# Substitutions in a minibinder against a Streptomyces SH3 domain-containing protein

The target is an SH3 domain-containing protein from Streptomyces.

Target sequence: MRKFARSAAAAGVGFALAAMLSPVAHAASQAPASKAQGQIWVQAFENAPTYEEATTHSPKVGRGIRKGESAPVICMSTTGWYKIPDASQDPIWAEANHFDSVVHMPKC

Starting binder: SLYSLVIELDEDAQPTAVTVRPARPGGPIPPHALRRQVARLALQLFDEAENATPAERRRIAARYARQIEALLERFSQ

Predicted structure:
């Protein structure tokens, strides 16, 4: 049984869990090593509503990010919202507190 | 604790992600209040470590890990 999973001094091996929406062949080989190809992905541990703006006062868009789904993120607002790209729509927004990981990324 | 914590560092010891999950499959989902506090601490960690040396970053990450683990323990009681 594993006692705990704390890693304060992890080696710089990097666990490239990022996956690209592009051709499947690239996700495992290119993810975190390439900034031009790098896409940050976050996994929802509960349903995460998605909105037109970084506020719950804006209209909801689509069905949201479902529990267990991963979504690509561009940046995080100073108020804790992920900006999520959508190829067929303007970017959509979800509160970061619905996702497993808080990932270091550019501020919007 | 009912939850597990992972803080990821890159080759320069820069914190890149903070993750809190149920310690066991099927365990309780971290409540909103806990997730909010973890997110706040994670953002502070990223900010504090940004311009630090790699040695300082490791010390900063260790300190935040202890703070977050204490938080997880409080939510497990």
């Amino acid at each position: 049984m594993r006692k705990f999973a704390r890693s304060a001094a992890a080696a710089g091996v990097g666990f490239a869990l990022a996956a690209m929406l592009s051709p499947v062949a690239h996700a495992a080989s290119q993810a975190p090593a390439s900034k031009a190809q790098g896409q940050i992905w976050v996994q929802a541990f509960e349903n995460a509503p998605t909105y037109e703006e970084a506020t719950t006062h804006s209209p909801k868009v689509g069905r949201g990010i479902r529990k267990g789904e991963s979504a690509p993120v561009i940046c995080m607002s100073t108020t804790g919202w992920y900006k999520i790209p959508d190829a067929s729509q303007d970017p959509i927004w979800a509160e970061a507190n619905h996702f497993d990981s808080v990932v270091h990324m550019p501020k919007c | 604790s009912l939850y597990s914590l992972v803080i990821e560092l890159d080759e320069d010891a820069q914190p890149t992600a903070v993750t809190v999950r149920p310690a066991r499959p099927g365990g309780p989902i971290p409540p909103h209040a806990l997730r909010r506090q973890v997110a706040r601490l994670a953002l502070q960690l990223f900010d504090e470590a940004e311009n630090a040396t790699p040695a300082e970053r490791r010390r900063i990450a260790a300190r935040y890990a202890r703070q977050i683990e204490a938080l997880l323990e409080r939510f497990s009681q």

All structures and binding outcomes here are computed predictions, and none comes from an experiment.

Trial 1. With R35Y and D47S, predicted affinity falls. Both sit in the binder's first helix, where Arg35 forms a salt bridge with target Glu46, lies against Phe45 and Asn97, and hydrogen-bonds to the Asn97 backbone. Binder Asp47 pairs with target Lys107. The variant cannot be placed reliably on the target. Losing two charge pairs may be the cause, but their effects are not separated.

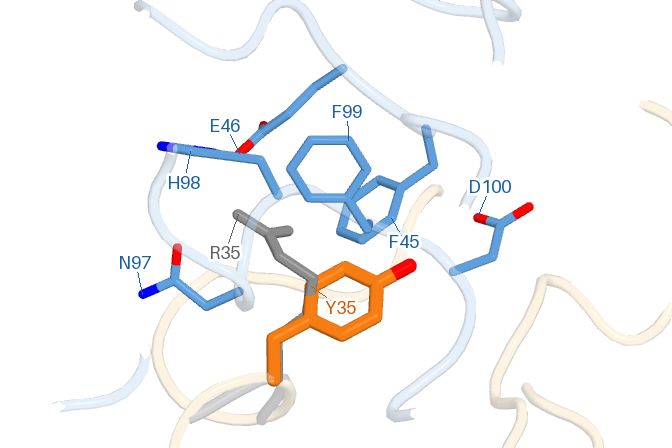
R35Y, with the old side chain gray, the new one orange and target residues blue, including Phe45, Glu46 and Asn97. Only one of the repeated predictions is pictured each time, with dashes for its possible hydrogen bonds; the text follows the consensus of the predictions, so the two can differ.

Trial 2. V6E with H32P leaves predicted affinity about level. In the binder's first strand, Val6 grazes target Ala5, while Glu6 grazes target Leu17 in a shifted pose. In the first helix, Pro32 gives up the faint contacts of His32 with target Glu46 and His98. There seems to be little to lose at either site.

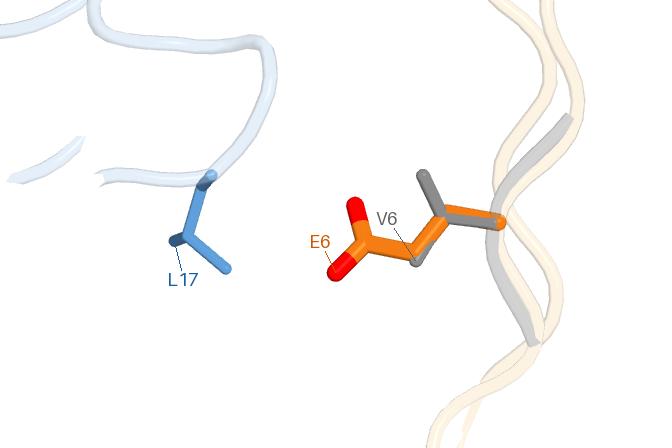
V6E beside target Leu17.

Trial 3. F46Q underperforms badly in silico. From the binder's first helix, Phe46 rests on target Val102, Val103 and His104, whereas the glutamine variant has no dependable binding pose. A flexible, polar amide is probably a poor replacement for a broad aromatic ring over this largely nonpolar patch.

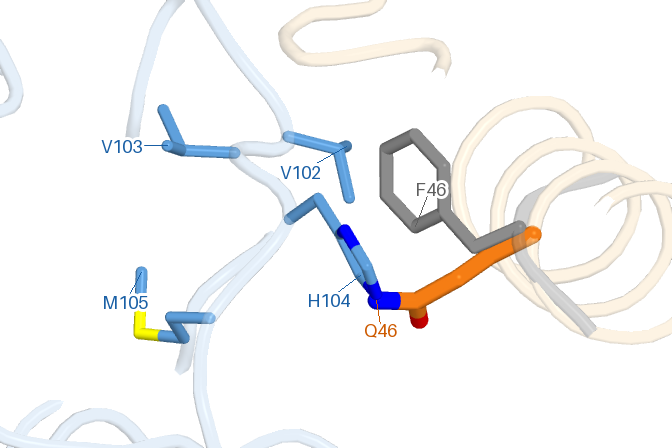
F46Q with target Val102, Val103, His104 and Met105.

Trial 4. Q14H and R35V together send predicted affinity sharply down. Binder Gln14, in a loop, has no consistent target contact in the parent, so suspicion falls on valine, which cannot reproduce the salt bridge from Arg35 to target Glu46 and is poorly suited to helices. However, the variant's placement is uncertain and neither substitution is tested alone.

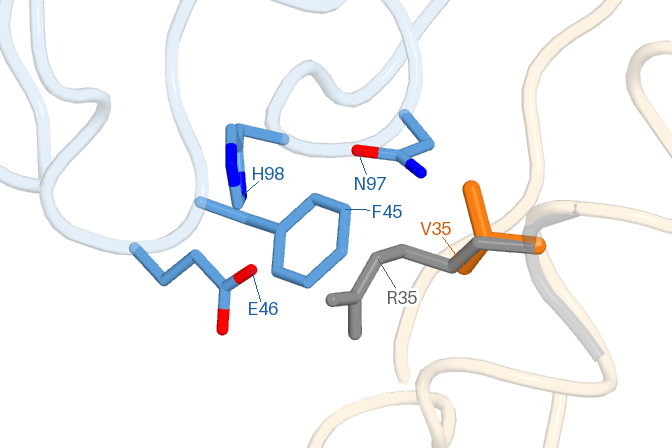
R35V with target Phe45, Glu46, Asn97 and His98.

Trial 5. Q14H paired with T19L underperforms the parent in silico. Thr19, in the binder's second strand, touches target Asp100 and Ser101 and hydrogen-bonds to the serine. Leucine has no hydroxyl to offer this polar site, which may explain the loss, though no reliable pose emerges and His14 could contribute.

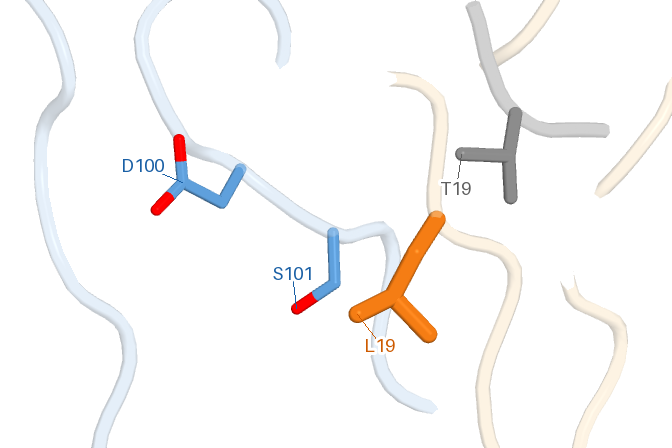
T19L next to target Asp100 and Ser101.

Trial 6. R35G makes little difference to predicted affinity. Binder Gly35 loses the arginine's contacts and only brushes target Asn97. The binder shifts, bringing its His32 against target His98 and taking its Ala17 off target Val103. This rearrangement may compensate; in any case, the salt bridge to target Glu46 appears dispensable in this variant.

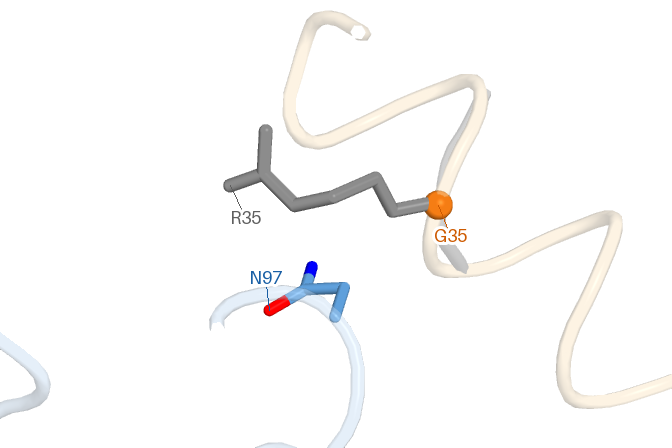
R35G near target Asn97.

Trial 7. After L43V, predicted affinity holds steady. Leu43, in the binder's first helix, leans on target Met76, while the shorter valine only skims Met76 and Lys107 in an altered pose. The methionine contact apparently adds little.

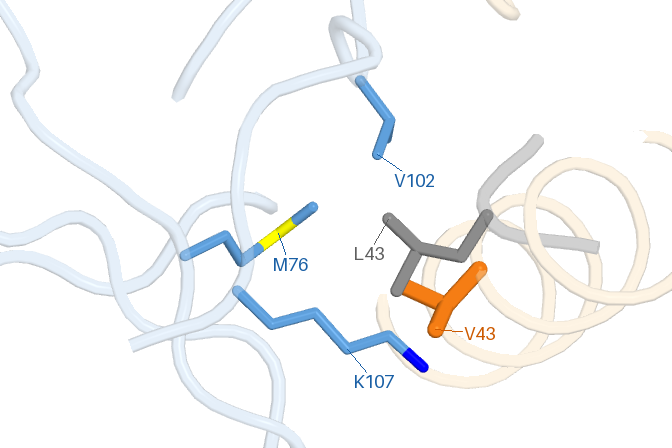
L43V with target Met76, Val102 and Lys107.

Trial 8. A17R outperforms the parent by a wide margin in silico. Ala17, in the binder's second strand, touches only target Val103. Arginine keeps that contact, lies along target Ser101, and hydrogen-bonds to both Ser101 and the Trp41 backbone. Its long stem and polar tip plausibly reach partners that a methyl group cannot. The pose also adjusts, setting binder Leu43 against target Val102. This variant becomes the parent.

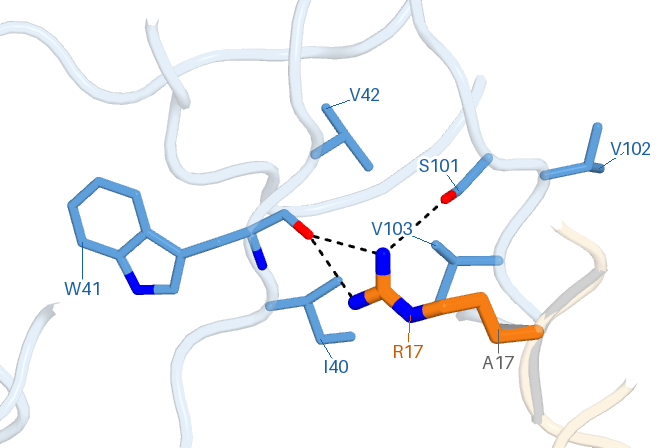
A17R among target residues including Trp41, Ser101 and Val103.

Trial 9. With R17P and E73D, predicted affinity falls steeply. Binder Pro17 still touches target Ser101 and Val103 but loses both of the arginine's hydrogen bonds. Neighbouring binder Thr16 trades its backbone pairing with target His104 for other contacts there, suggesting that proline also distorts the strand. Position 73, in the binder's second helix, makes no lasting target contact either way, so proline is the likelier cause.

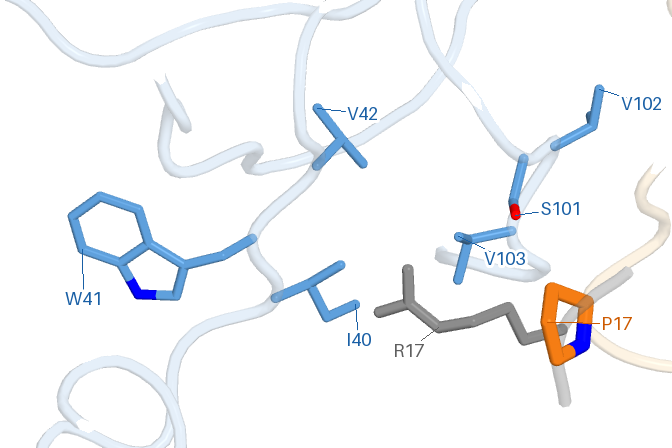
R17P with target residues including Trp41, Ser101 and Val103.

Trial 10. R35N underperforms heavily in silico. Binder Asn35 keeps the hydrogen bond to the target Asn97 backbone but loses Phe45 and the Glu46 salt bridge, and binder Leu43 leaves target Val102. Since glycine is tolerated in the earlier parent, lost charge alone is an incomplete explanation. The effect may depend on the parent and on how each variant settles.

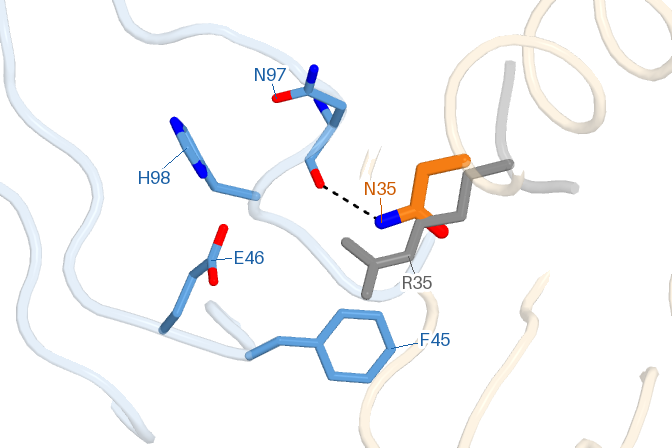
R35N with target Phe45, Glu46, Asn97 and His98.

Trial 11. T16V performs on a par with the parent in silico. Both residues at this position in the binder's second strand pair with target His104 backbone to backbone. That bond needs no hydroxyl, and valine has the same branched, strand-friendly shape as threonine, which probably explains the tolerance.

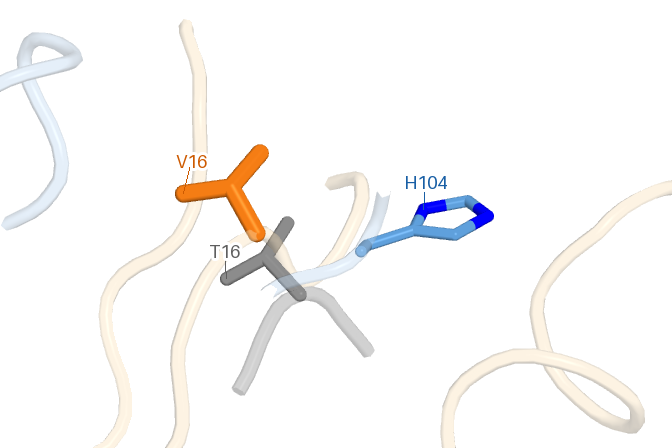
T16V beside target His104.

Trial 12. L5K and I29L bring a large fall in predicted affinity. In a binder loop, Leu29 rests on target Phe45 as Ile29 does, while position 5 in the first strand has no stable target contact before or after. Binder Arg21 and Pro22 move onto Phe45. These contacts do not explain the drop; lysine might disturb the binder's own fold.

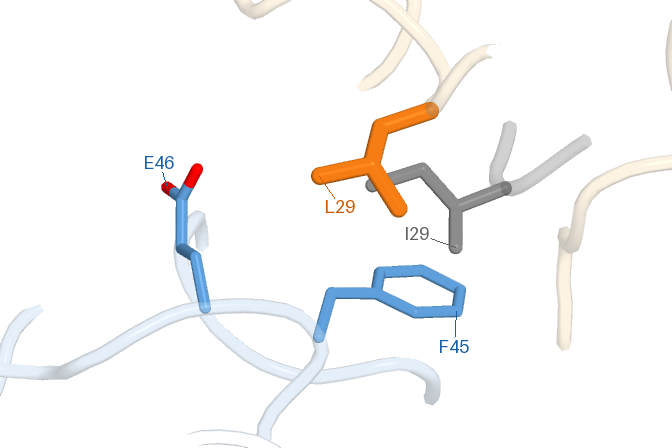
I29L with target Phe45 and Glu46.

Trial 13. R21L leaves predicted affinity essentially unchanged. Arg21, in the binder's second strand, forms a salt bridge with target Asp100, whereas leucine settles against target Phe45. Binder Arg36 also gains a backbone hydrogen bond to target Asn97. The new interactions may offset the lost charge pair.

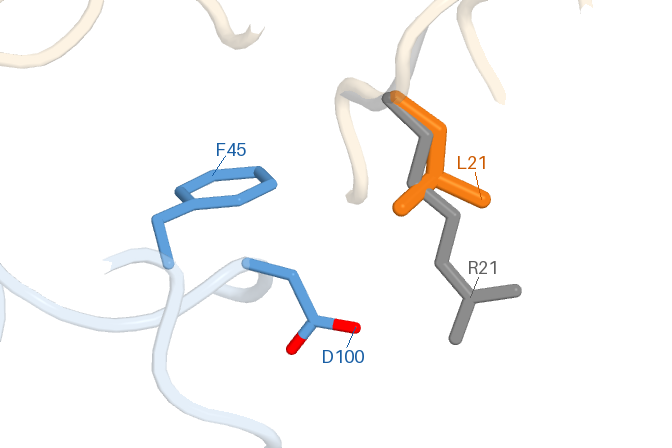
R21L with target Phe45 and Asp100.

Trial 14. With S4E and H32P, predicted affinity rises. Position 4, in the binder's first strand, has no persistent target contact as either residue. Binder His32 grazes target Glu46 and Asn97, and Pro32 grazes only Asn97, so the contacts offer no clear explanation. Proline might steady the start of the first helix, but it brings no gain alongside V6E in trial 2, and neither substitution can take sole credit. Both carry forward into the new parent.

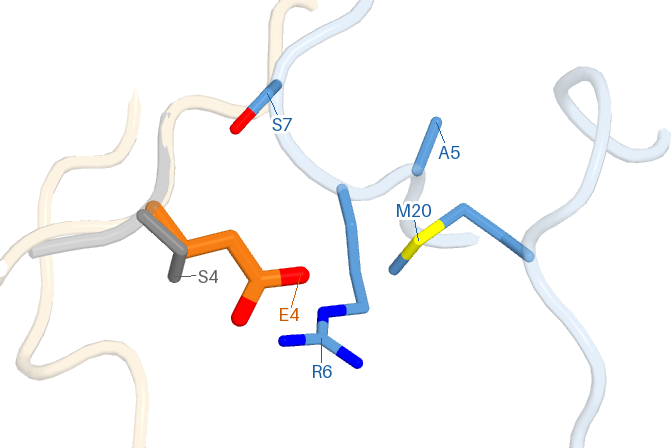
S4E with target Ala5, Arg6, Ser7 and Met20.

Trial 15. E4Y roughly matches the parent in silico. Neither side chain engages the target consistently. As the pose moves, binder Gln14 loses the contacts it makes with target His104 in this parent, and the backbone of binder Pro15 bonds to His104 instead. A negative charge at position 4 seems unnecessary.

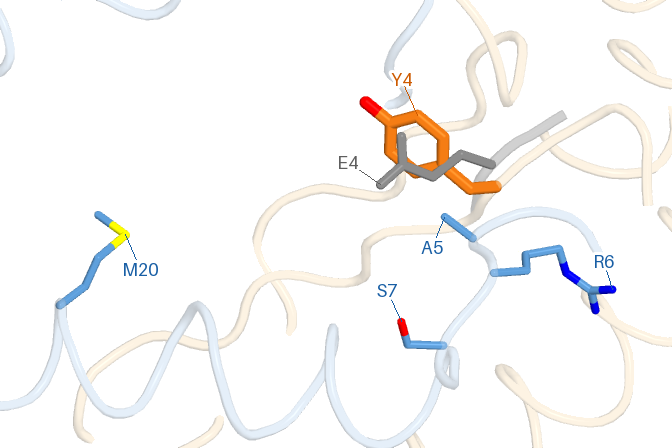
E4Y with target Ala5, Arg6, Ser7 and Met20.

Trial 16. V6R has no appreciable effect on predicted affinity. Binder Val6 lightly touches target Lys3 and Ala8, and arginine just reaches target Val24. Together with trial 2, this suggests that the position is peripheral and accepts either charge.

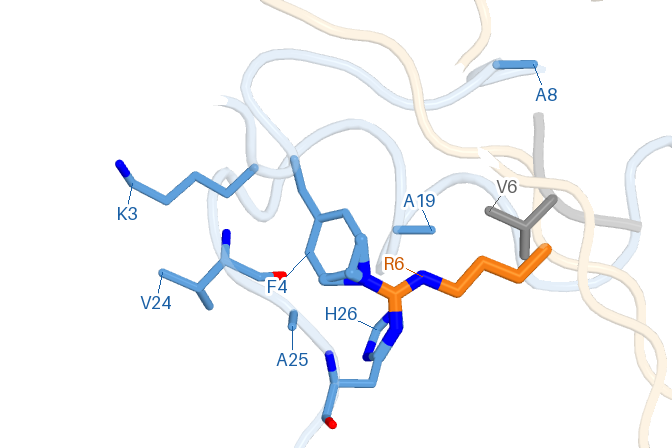
V6R with target residues including Lys3, Ala8 and Val24.

Trial 17. L43V, made in the current parent, underperforms in silico. Binder Leu43 now sits against target Val102, and valine loses steady contact with the target; the bond from binder Gln14 to target His104 also goes. The same substitution is neutral in trial 7, where leucine meets target Met76, so its extra length seems to matter once Val102 is its partner.

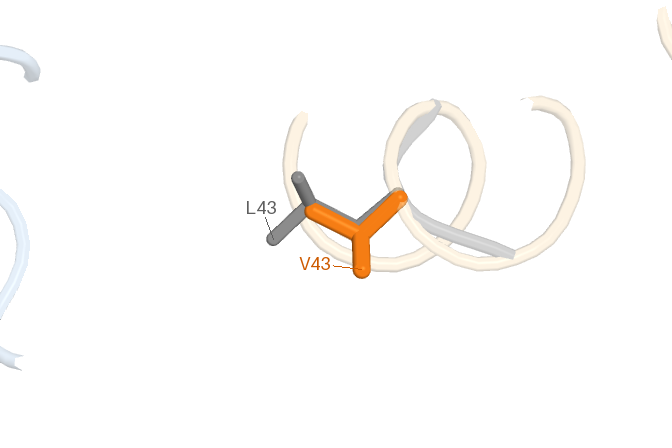
L43V, with no target residue near enough to draw.

Trial 18. L5H makes predicted affinity fall sharply. Neither residue at this first-strand position holds a target contact, and the lost bond between binder Gln14 and target His104 is also lost harmlessly in trial 15. Both variants with a more polar residue at position 5 fare poorly, hinting that leucine supports the binder's fold.

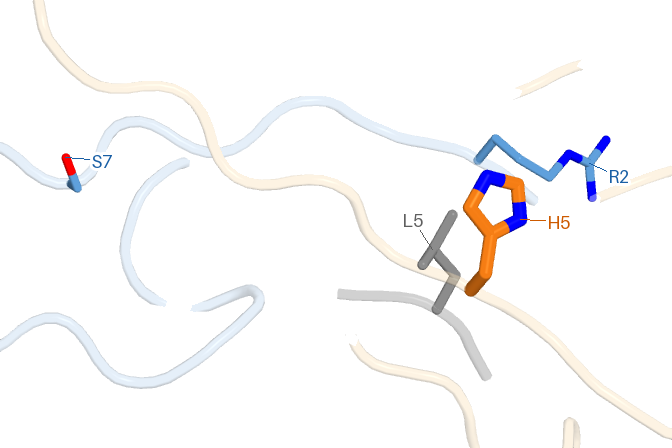
L5H with target Arg2 and Ser7.

Trial 19. I29S greatly underperforms the parent in silico. Binder Ile29 covers target Phe45, while the small, polar serine makes no lasting contact. The binder repositions, with its Pro32 moving onto Phe45 and its Arg17 losing the hydrogen bond to target Ser101. A bulky nonpolar residue in this loop probably helps hold the wider interface in place.

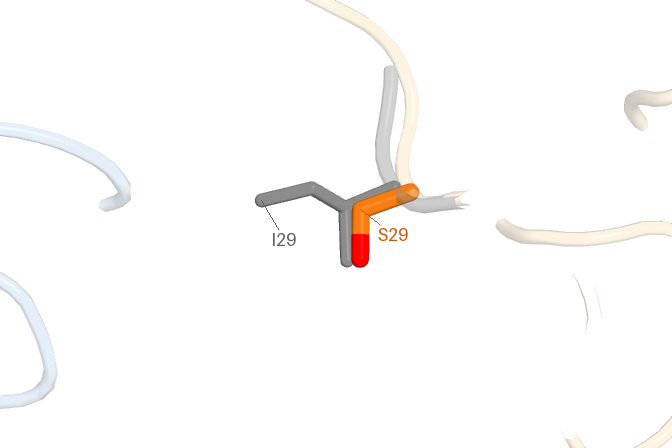
I29S, with no target residue near enough to draw.

The best design overall is the variant from trial 14, which carries S4E, A17R and H32P and far outperforms the starting binder in silico, with a confidently modelled interface.

Final binder: SLYELVIELDEDAQPTRVTVRPARPGGPIPPPALRRQVARLALQLFDEAENATPAERRRIAARYARQIEALLERFSQ

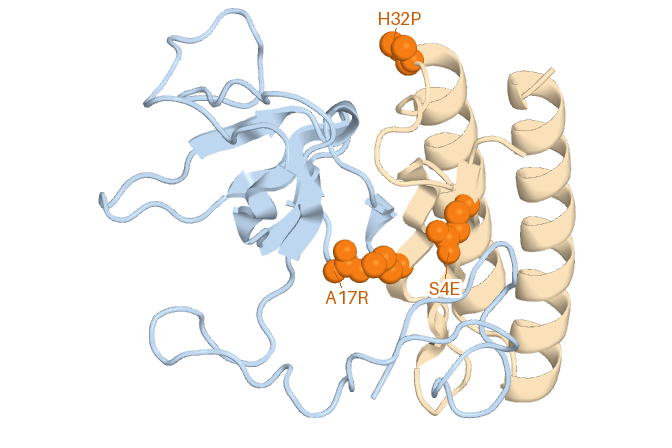
The final complex, with the target pale blue, the binder pale orange and the side chains that differ from the start as orange spheres.

The predictions favor a binder whose second strand pairs with the target backbone, joining binder positions 16, 18 and 20 to target His104, Val102 and Asp100. Position 16 accepts threonine or valine. Arginine at 17 gives the clearest gain, reaching target Trp41, Ser101 and Val103, and binder Thr19 adds a hydrogen bond to Ser101.

Around that strand, the models favor substantial nonpolar side chains: binder Phe46 over target Val102 to His104, binder Leu43 against Val102, and binder Ile29 on target Phe45. Arginine is the safest choice at binder position 35, facing target Glu46 and Asn97, although glycine is tolerated in the starting design. Binder Leu5 is worth keeping despite its lack of steady target contact, while positions 4, 6 and 21 allow some variety.

For predicted affinity, avoid polar replacements at binder positions 5, 29 and 46, a shorter side chain at 43, and asparagine at 35. Proline at 17, leucine at 19, and valine or tyrosine at 35 are also suspect, though that evidence comes only from paired substitutions.